Engineer: The target is a bacterial FMN-dependent NADH:quinone oxidoreductase, with this sequence: MRILLINASPRQRLASSYLIAEQLINEVFCASSIIDELDVTSLPPIDIDYAMALCSQGLVTDESKGSLALSNSLISSLTLADIVIVTSPIHNFSLPSGLKCWIDHVVRVGRTFEVSKERKIGTLKSKPVYIIASAGGYFKGDQAYQPDFFTPYLREIFSVIGLNDVYVFILEGSARKADALAKKMDYITEEIRSHLKKHYSSILL

The starting design is a 76-residue minibinder: SRERRRLLRAYLRYLRRNRRRFPSYLEIVEKIAEEDDDDDDDGDDVVFIILFFLYKRGGKEIQEIYRRYRRYRRRR

A model of the two together, with the target as the first chain:
Amino acid sequence: MRILLINASPRQRLASSYLIAEQLINEVFCASSIIDELDVTSLPPIDIDYAMALCSQGLVTDESKGSLALSNSLISSLTLADIVIVTSPIHNFSLPSGLKCWIDHVVRVGRTFEVSKERKIGTLKSKPVYIIASAGGYFKGDQAYQPDFFTPYLREIFSVIGLNDVYVFILEGSARKADALAKKMDYITEEIRSHLKKHYSSILL
Amino acid sequence: SRERRRLLRAYLRYLRRNRRRFPSYLEIVEKIAEEDDDDDDDGDDVVFIILFFLYKRGGKEIQEIYRRYRRYRRRR
Repeated sequence: MRILLINASPRQRLASSYLIAEQLINEVFCASSIIDELDVTSLPPIDIDYAMALCSQGLVTDESKGSLALSNSLISSLTLADIVIVTSPIHNFSLPSGLKCWIDHVVRVGRTFEVSKERKIGTLKSKPVYIIASAGGYFKGDQAYQPDFFTPYLREIFSVIGLNDVYVFILEGSARKADALAKKMDYITEEIRSHLKKHYSSILL
Repeated sequence: SRERRRLLRAYLRYLRRNRRRFPSYLEIVEKIAEEDDDDDDDGDDVVFIILFFLYKRGGKEIQEIYRRYRRYRRRR
């Protein structure tokens, strides 16, 4: 089994969302599973070589150059994965910049989607996408104080590339003291574990 | 402090014996342990969170490490 673990947190492996993902992987996937861990916080943005390559017509383009080579590598990792786990903060009600940069690299016409009758049709093989997000504030329940543009954007953009099984778990109030935070993180870990065993038991072992 | 260093050494010994199961946790705790800074609340919080996960799923050794680390945190 191949797990793509996308870490979009500027805190890197210290992030609460990352620690949940690592614990989940240790508990539910066999030790022979391949973990493809990607830190997207330092990805270079798409560049002029990328833009020029998309405009090329009739000529062989050297896709080993610039951001196009990186984009191809990131698409390959996504294609080979059996499951995708995304760990991310929610910044300014939406995606942090590194996660958006990864999206820009992997959402590509002719590679991860095609256009037919003015519609985008995803080409990736179906696989589950688990998104573990952390936020200082609250989006749901009795203290829902902030709009959530993170979840609907991610569901939509993954659907564009053919990934419709998207499950979002939000660790709200992540600025709490470590004792309370650890208990909340453990609860979310168990919630995700139960979801994986219920819906994807055939791929866990 | 000397107590912090002793606790982290015991914890690191456990993680090193189990490195095939917890390689990322070992790397995280090693980096934090190299910083001899009693005022690093963020680092100690991360160490505690990982220890809490391991405590919930582990045997006597890790449970004793967790108890000692929790007492250390309370005294700070």

What is the site like?

Analyst: The target offers a mostly helical surface. Its Leu14, Leu19, Leu181, Ala182 and Met185 provide nonpolar patches, bordered by charged residues such as Arg13, Glu22, Asp179 and Asp186. The binder lays its third helix over those patches, while its second helix meets the target's Arg13 and Glu22. All structures and effects on binding here are computational calls from a model's assessment of the interface, not measurements.

Engineer: With the start as the incumbent, what does Phe22Asn/Ser24Leu do?

Analyst: Predicted binding is weaker. The binder's loop residue Phe22 rests against the target's Asn26, which the smaller asparagine only grazes. In the second helix, Leu24 lies against the target's Arg13, Tyr18 and Glu22 but cannot make serine's hydrogen bond to Tyr18. Either swap could be responsible.

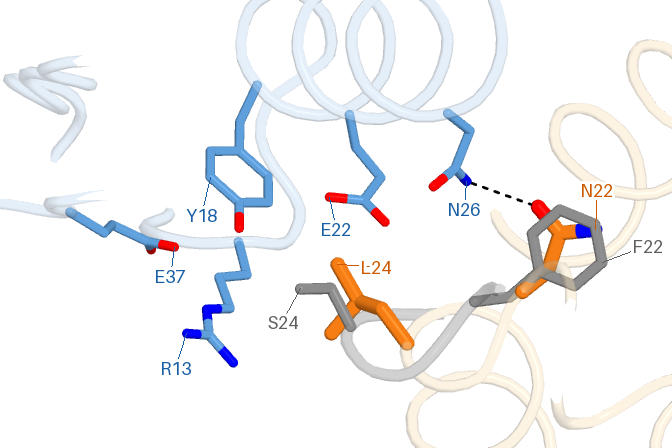
Ser24Leu and Phe22Asn near the target's Arg13, Tyr18, Glu22 and Asn26, with old side chains gray, new ones orange and target residues blue. Dashes in these pictures mark polar contacts in a single prediction; the text goes by what most predictions agree on, which may be fewer bonds.

Engineer: What about Phe48Tyr/Ile49Val, in the third helix?

Analyst: That is a large predicted loss, with no reliable bound arrangement. In the incumbent, Phe48 covers the target's Ala178 and Asp179, and Ile49 meets its Leu181 and Met185. Valine may be too short for that nonpolar patch, though the added hydroxyl at 48 could also matter.

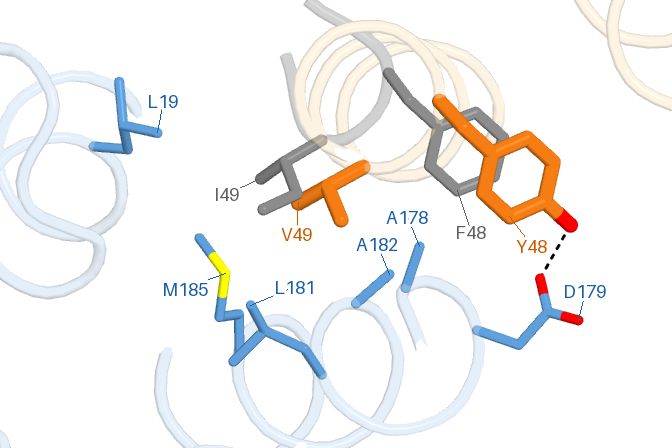
Ile49Val and Phe48Tyr beside the target's Ala178, Asp179, Leu181 and Met185.

Engineer: How does Tyr25Asn/Lys56Phe fare?

Analyst: Predicted affinity decreases sharply, and the model cannot place the binder with confidence. The binder's Tyr25 leans on the target's Glu22 and hydrogen-bonds to its Gln23, while Lys56 forms a salt bridge with the target's Asp186. The mutant removes both the tyrosine ring and that charge pair, so their costs cannot be separated.

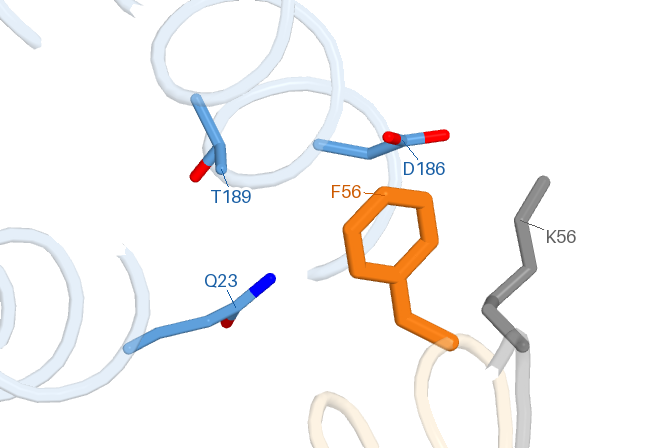
Lys56Phe with the target's Gln23, Asp186 and Thr189.

Engineer: And Ile28Asn/Asp45Arg?

Analyst: The predicted effect is negative. The binder's Ile28 sits against the target's Arg13; asparagine instead hydrogen-bonds to that residue's backbone and touches the target's Leu14. Position 45 meets the target's Ala178 with either charge. A new hydrogen bond need not pay off, perhaps because it replaces one to water.

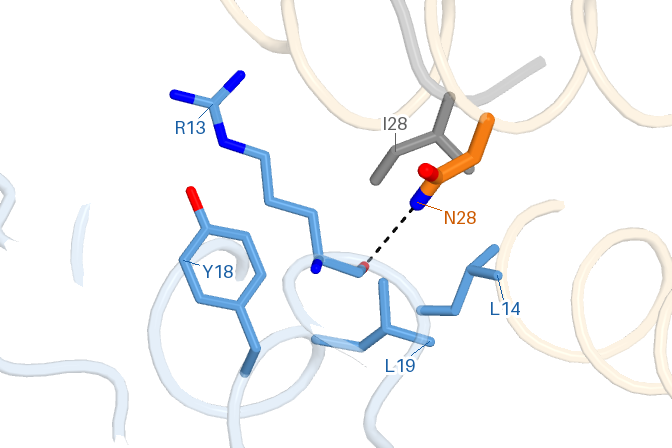
Ile28Asn near the target's Arg13, Leu14, Tyr18 and Leu19.

Engineer: What happens with Phe22Tyr/Phe53His?

Analyst: Predicted binding is much weaker, and the placement becomes uncertain. The binder's Phe53 spans the target's Leu19, Gln23, Met185 and Asp186, linking two helices. A smaller, more polar histidine plausibly fills that space poorly, although the swap at 22, beside the target's Asn26, may contribute.

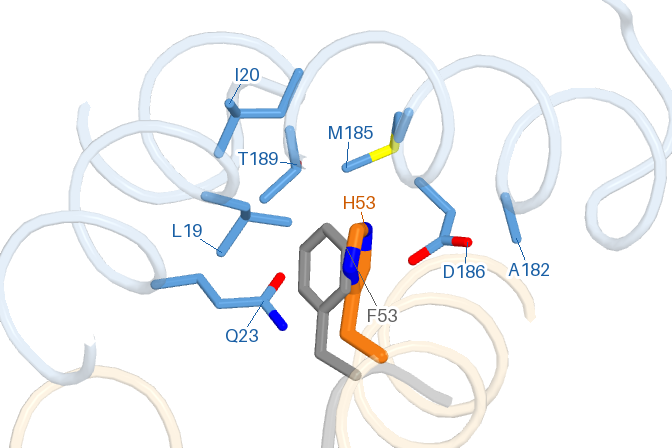
Phe53His among the target's Leu19, Gln23, Met185 and Asp186.

Engineer: How about Ile28Val/Val46Ile?

Analyst: It gives a predicted loss, with no dependable model of the complex. The binder's Ile28, against the target's Arg13, loses a carbon, and Val46, against the target's Leu14, gains one. Both stay nonpolar, so shape may matter here, but the contacts do not settle it.

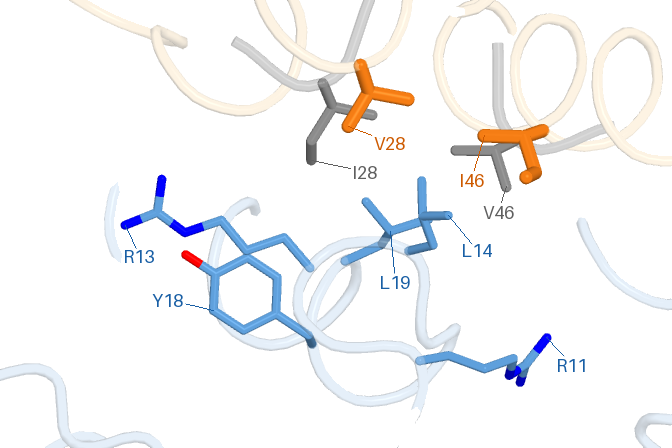
Ile28Val and Val46Ile near the target's Arg13, Leu14 and Leu19.

Engineer: What comes of Ile50Phe/Phe53Arg?

Analyst: The predicted effect is strongly negative, leaving no trustworthy pose. The binder's Ile50 and Phe53 both touch the target's Leu19 in the incumbent. A ring at 50 could crowd that leucine, and arginine at 53 would bring a charge onto a largely nonpolar patch.

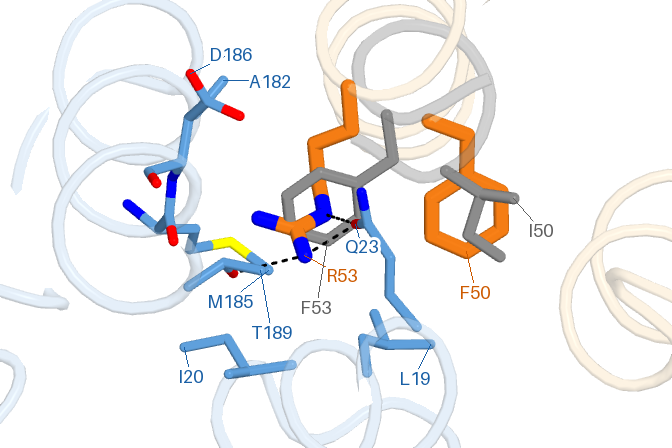
Phe53Arg and Ile50Phe around the target's Leu19, Gln23, Met185 and Asp186.

Engineer: And Phe52Asn alone?

Analyst: Predicted affinity falls steeply, and the binder has no convincing placement. Its Phe52 lies across the target's Ala182, Lys183 and Asp186. As this is a single swap, the position clearly matters to the prediction; a short amide probably cannot replace the ring's broad face.

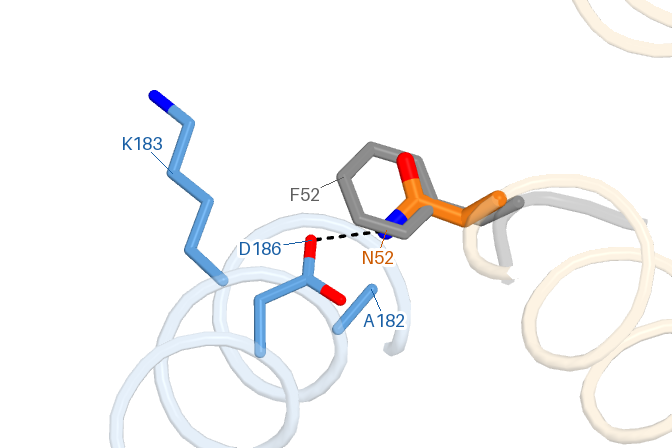
Phe52Asn facing the target's Ala182, Lys183 and Asp186.

Engineer: What does Val46Trp/Phe52Ser give?

Analyst: A large predicted loss, again without a settled pose. Serine removes the ring at binder position 52, which fits the asparagine result. Tryptophan also adds considerable bulk where Val46 meets the target's Leu14, but its own effect is unknown.

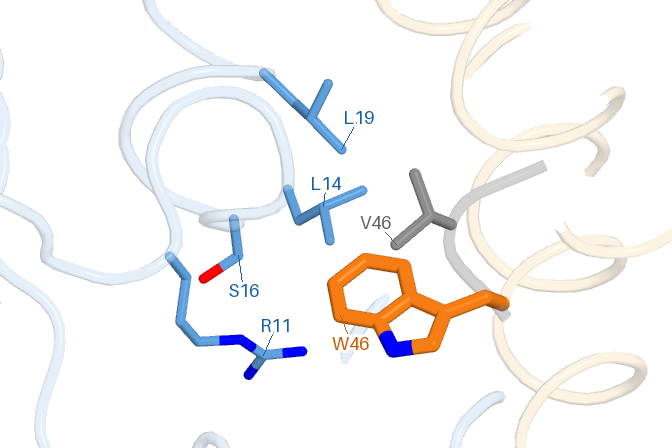
Val46Trp near the target's Arg11, Leu14, Ser16 and Leu19.

Engineer: What about Phe52Tyr?

Analyst: Predicted binding is stronger, and this mutant becomes the incumbent. Tyrosine keeps the ring against the target's Ala182, Lys183 and Asp186. Its hydroxyl may suit those charged surroundings, but it shows no new hydrogen bond, and the binder's Tyr25 loses its bonds to the target's Gln23. The contacts leave the gain unexplained.

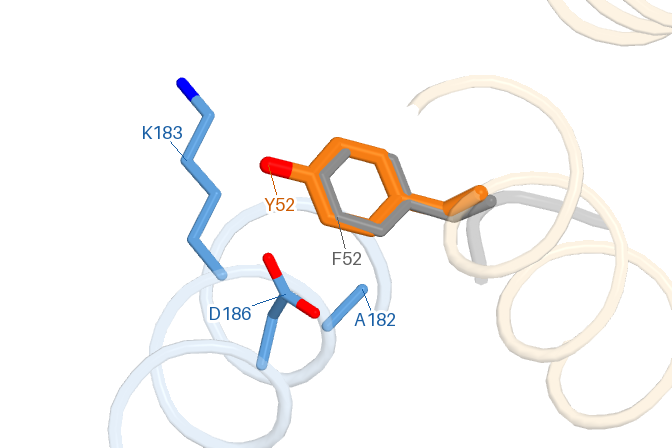
Phe52Tyr alongside the target's Ala182, Lys183 and Asp186.

Engineer: With Tyr52 in place, how does Ser24Arg/Phe48Gln do?

Analyst: Predicted affinity increases, so both swaps carry forward. Where the binder's Ser24 hydrogen-bonds to the target's Glu22, arginine forms salt bridges with both Glu22 and Glu37, despite approaching the target's like-charged Arg13. Gln48 keeps phenylalanine's contact with the target's Ala178 and adds a hydrogen bond to its Asp179. Each swap gives acidic groups a suitable partner, a plausible explanation, though neither can claim the credit alone.

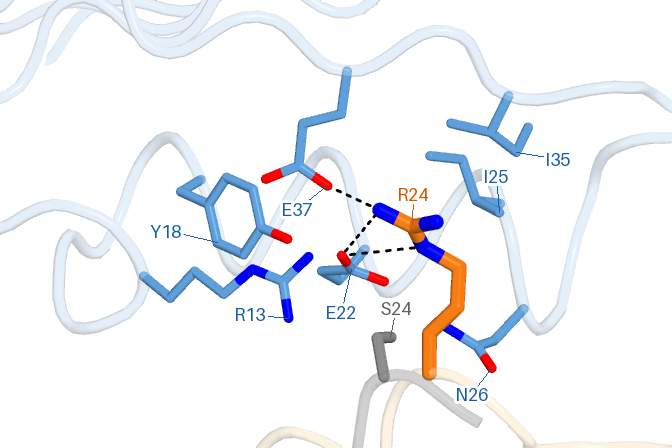
Ser24Arg among the target's Arg13, Glu22, Ile25 and Glu37.

Engineer: What does Tyr25Trp do to that incumbent?

Analyst: Predicted binding is far weaker. The binder's Tyr25 now touches the target's Glu22 and Asn26 and hydrogen-bonds to its Glu27. Tryptophan lies against Glu22 and Gln23 instead, without that bond. The larger ring may fit this polar stretch badly.

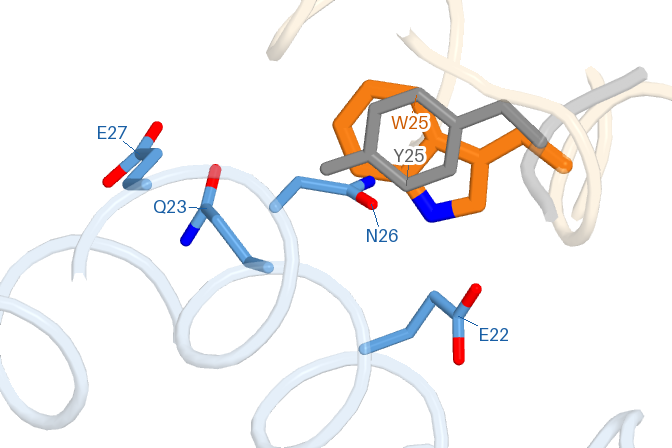
Tyr25Trp by the target's Glu22, Gln23, Asn26 and Glu27.

Engineer: And Tyr25Thr?

Analyst: The predicted effect is about neutral, so the incumbent stays. Threonine gives up tyrosine's bond to the target's Glu27 but hydrogen-bonds to its Glu22 and Asn26. A ring therefore seems dispensable at binder position 25 if other polar contacts compensate.

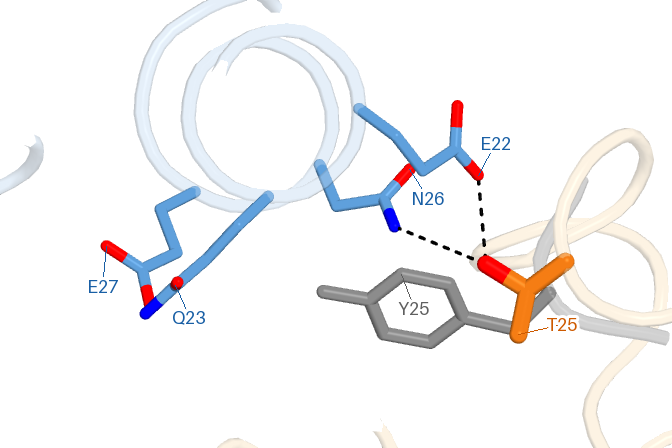
Tyr25Thr with the target's Glu22, Gln23, Asn26 and Glu27.

Engineer: How does Phe53Ile turn out?

Analyst: Predicted affinity decreases. Isoleucine retains the target's Gln23 and Met185 but loses phenylalanine's contact with Ala182. The binder also shifts, and its Arg24 loses the salt bridge to the target's Glu37. Being nonpolar is apparently not enough at 53; the flat ring may help seat the whole binder.

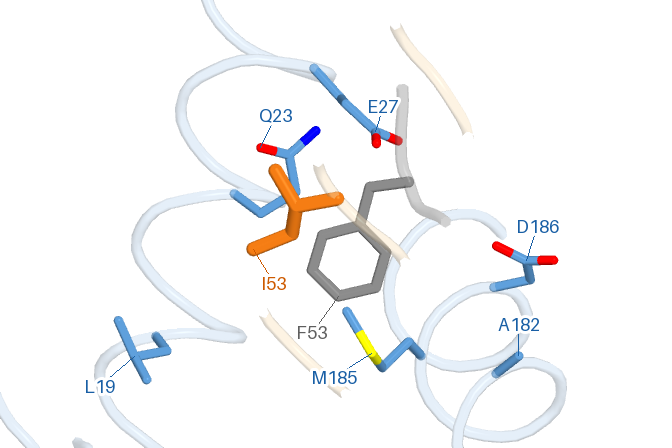
Phe53Ile near the target's Gln23, Ala182 and Met185.

Engineer: What about Tyr52Trp?

Analyst: The predicted effect is negative. Tryptophan covers the target's Ala182 and Lys183 as tyrosine does, and even adds a hydrogen bond to its Asp186. Meanwhile the binder's Arg57 loses a salt bridge with the target's Glu190. That trade may be unfavorable, or the position may simply suit a single ring better.

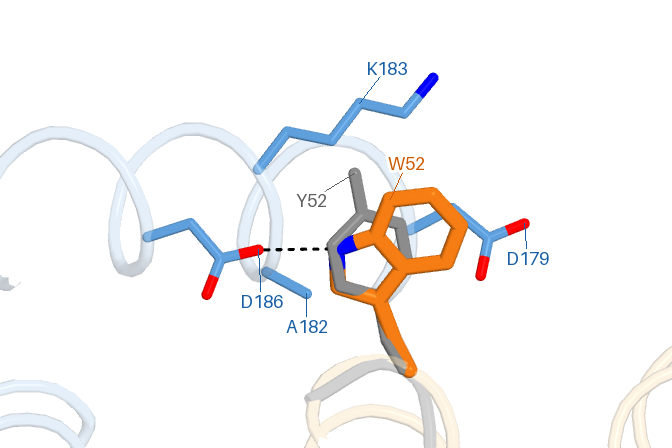
Tyr52Trp beside the target's Ala182, Lys183 and Asp186.

Engineer: And Tyr25Trp/Arg70Lys?

Analyst: That is a predicted loss. Trp25 again gives up tyrosine's contacts with the target's Asn26 and Glu27. In the binder's fourth helix, Lys70 preserves arginine's salt bridge to the target's Asp179. Tryptophan is the likelier cause, given its result alone, though the contacts do not show why the pair suffers less.

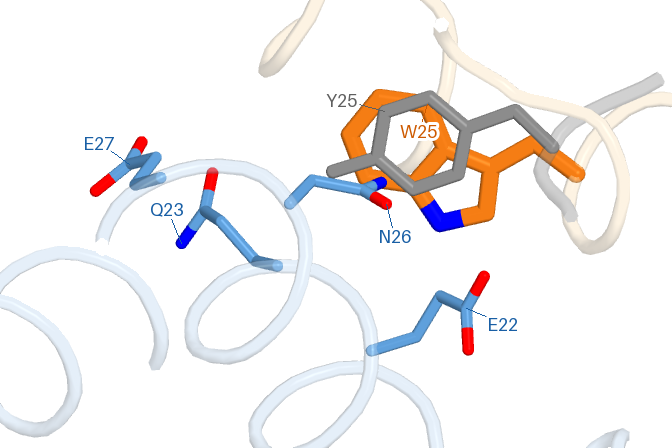
Tyr25Trp next to the target's Glu22, Gln23, Asn26 and Glu27.

Engineer: What follows from Tyr11Phe/Gly43His?

Analyst: A predicted gain, which makes this the incumbent. Position 11, in the binder's first helix, has no lasting target contact before or after, and His43 only brushes the target's Leu14 where glycine makes no stable contact. Elsewhere, the binder's Ile50 and Phe53 regain the target's Leu19 and Ile28 regains its Arg13, while Tyr25 loses its hydrogen bond. The effect may be indirect: replacing flexible glycine could steady the third helix, but neither swap is isolated.

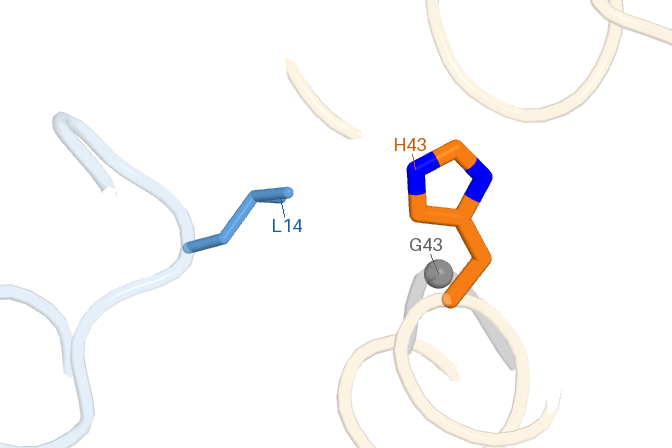
Gly43His near the target's Leu14.

Engineer: How does Val46Phe compare?

Analyst: Predicted binding is weaker. The binder's Val46 touches the target's Leu14 and Leu19; phenylalanine keeps both and reaches its Ala15 too. The extra contact does not explain a loss, though the ring may be an awkward fit against this loop.

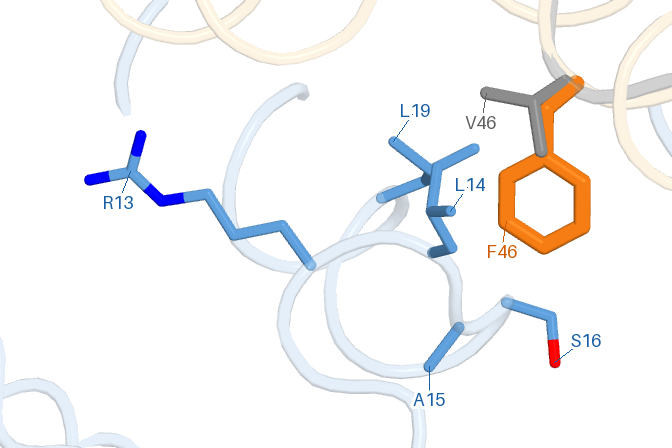
Val46Phe among the target's Leu14, Ala15 and Leu19.

Engineer: Which design is best overall?

Analyst: The one carrying Tyr11Phe/Ser24Arg/Gly43His/Phe48Gln/Phe52Tyr. Its predicted binding is far stronger than the start's, and its interface is modelled with confidence. Its sequence is: SRERRRLLRAFLRYLRRNRRRFPRYLEIVEKIAEEDDDDDDDHDDVVQIILYFLYKRGGKEIQEIYRRYRRYRRRR

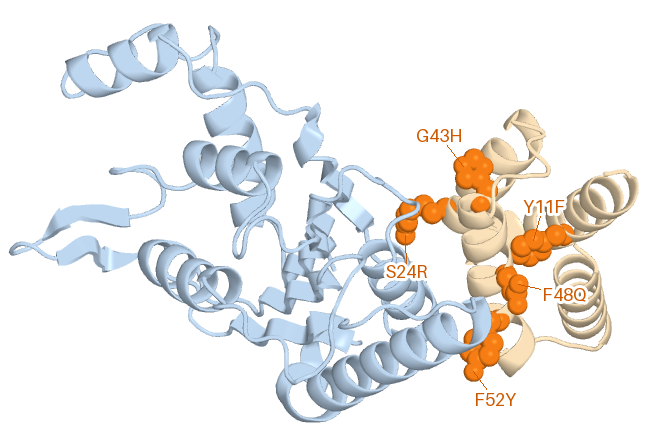
The whole final complex, with the target pale blue, the binder pale orange and side chains that differ from the start as orange spheres.

Engineer: So what does this target want from a binder?

Analyst: The predictions favor a nonpolar face on the binder's third helix, with Val46, Ile49, Ile50 and Phe53 covering the target's Leu14, Leu19, Leu181, Ala182 and Met185. They also favor a single aromatic ring at 52, preferably tyrosine, over the target's Ala182 and Lys183.

Around that core, they favor partners for the target's charges. The binder's Arg24 pairs with the target's Glu22, its Lys56 with Asp186, and its Gln48, Tyr66 and Arg70 with Asp179, while its Glu27 and Ile28 meet the target's Arg13. Several of these are seen in the final model without being tested singly. Binder position 25 accepts tyrosine or threonine, and Phe11 and His43 are favored as a pair.

The predictions argue against tryptophan at 25 or 52, a small polar residue at 52, phenylalanine at 46, and giving up the phenylalanine at 53. Here, extra bulk or an extra hydrogen bond is no guarantee of stronger predicted binding.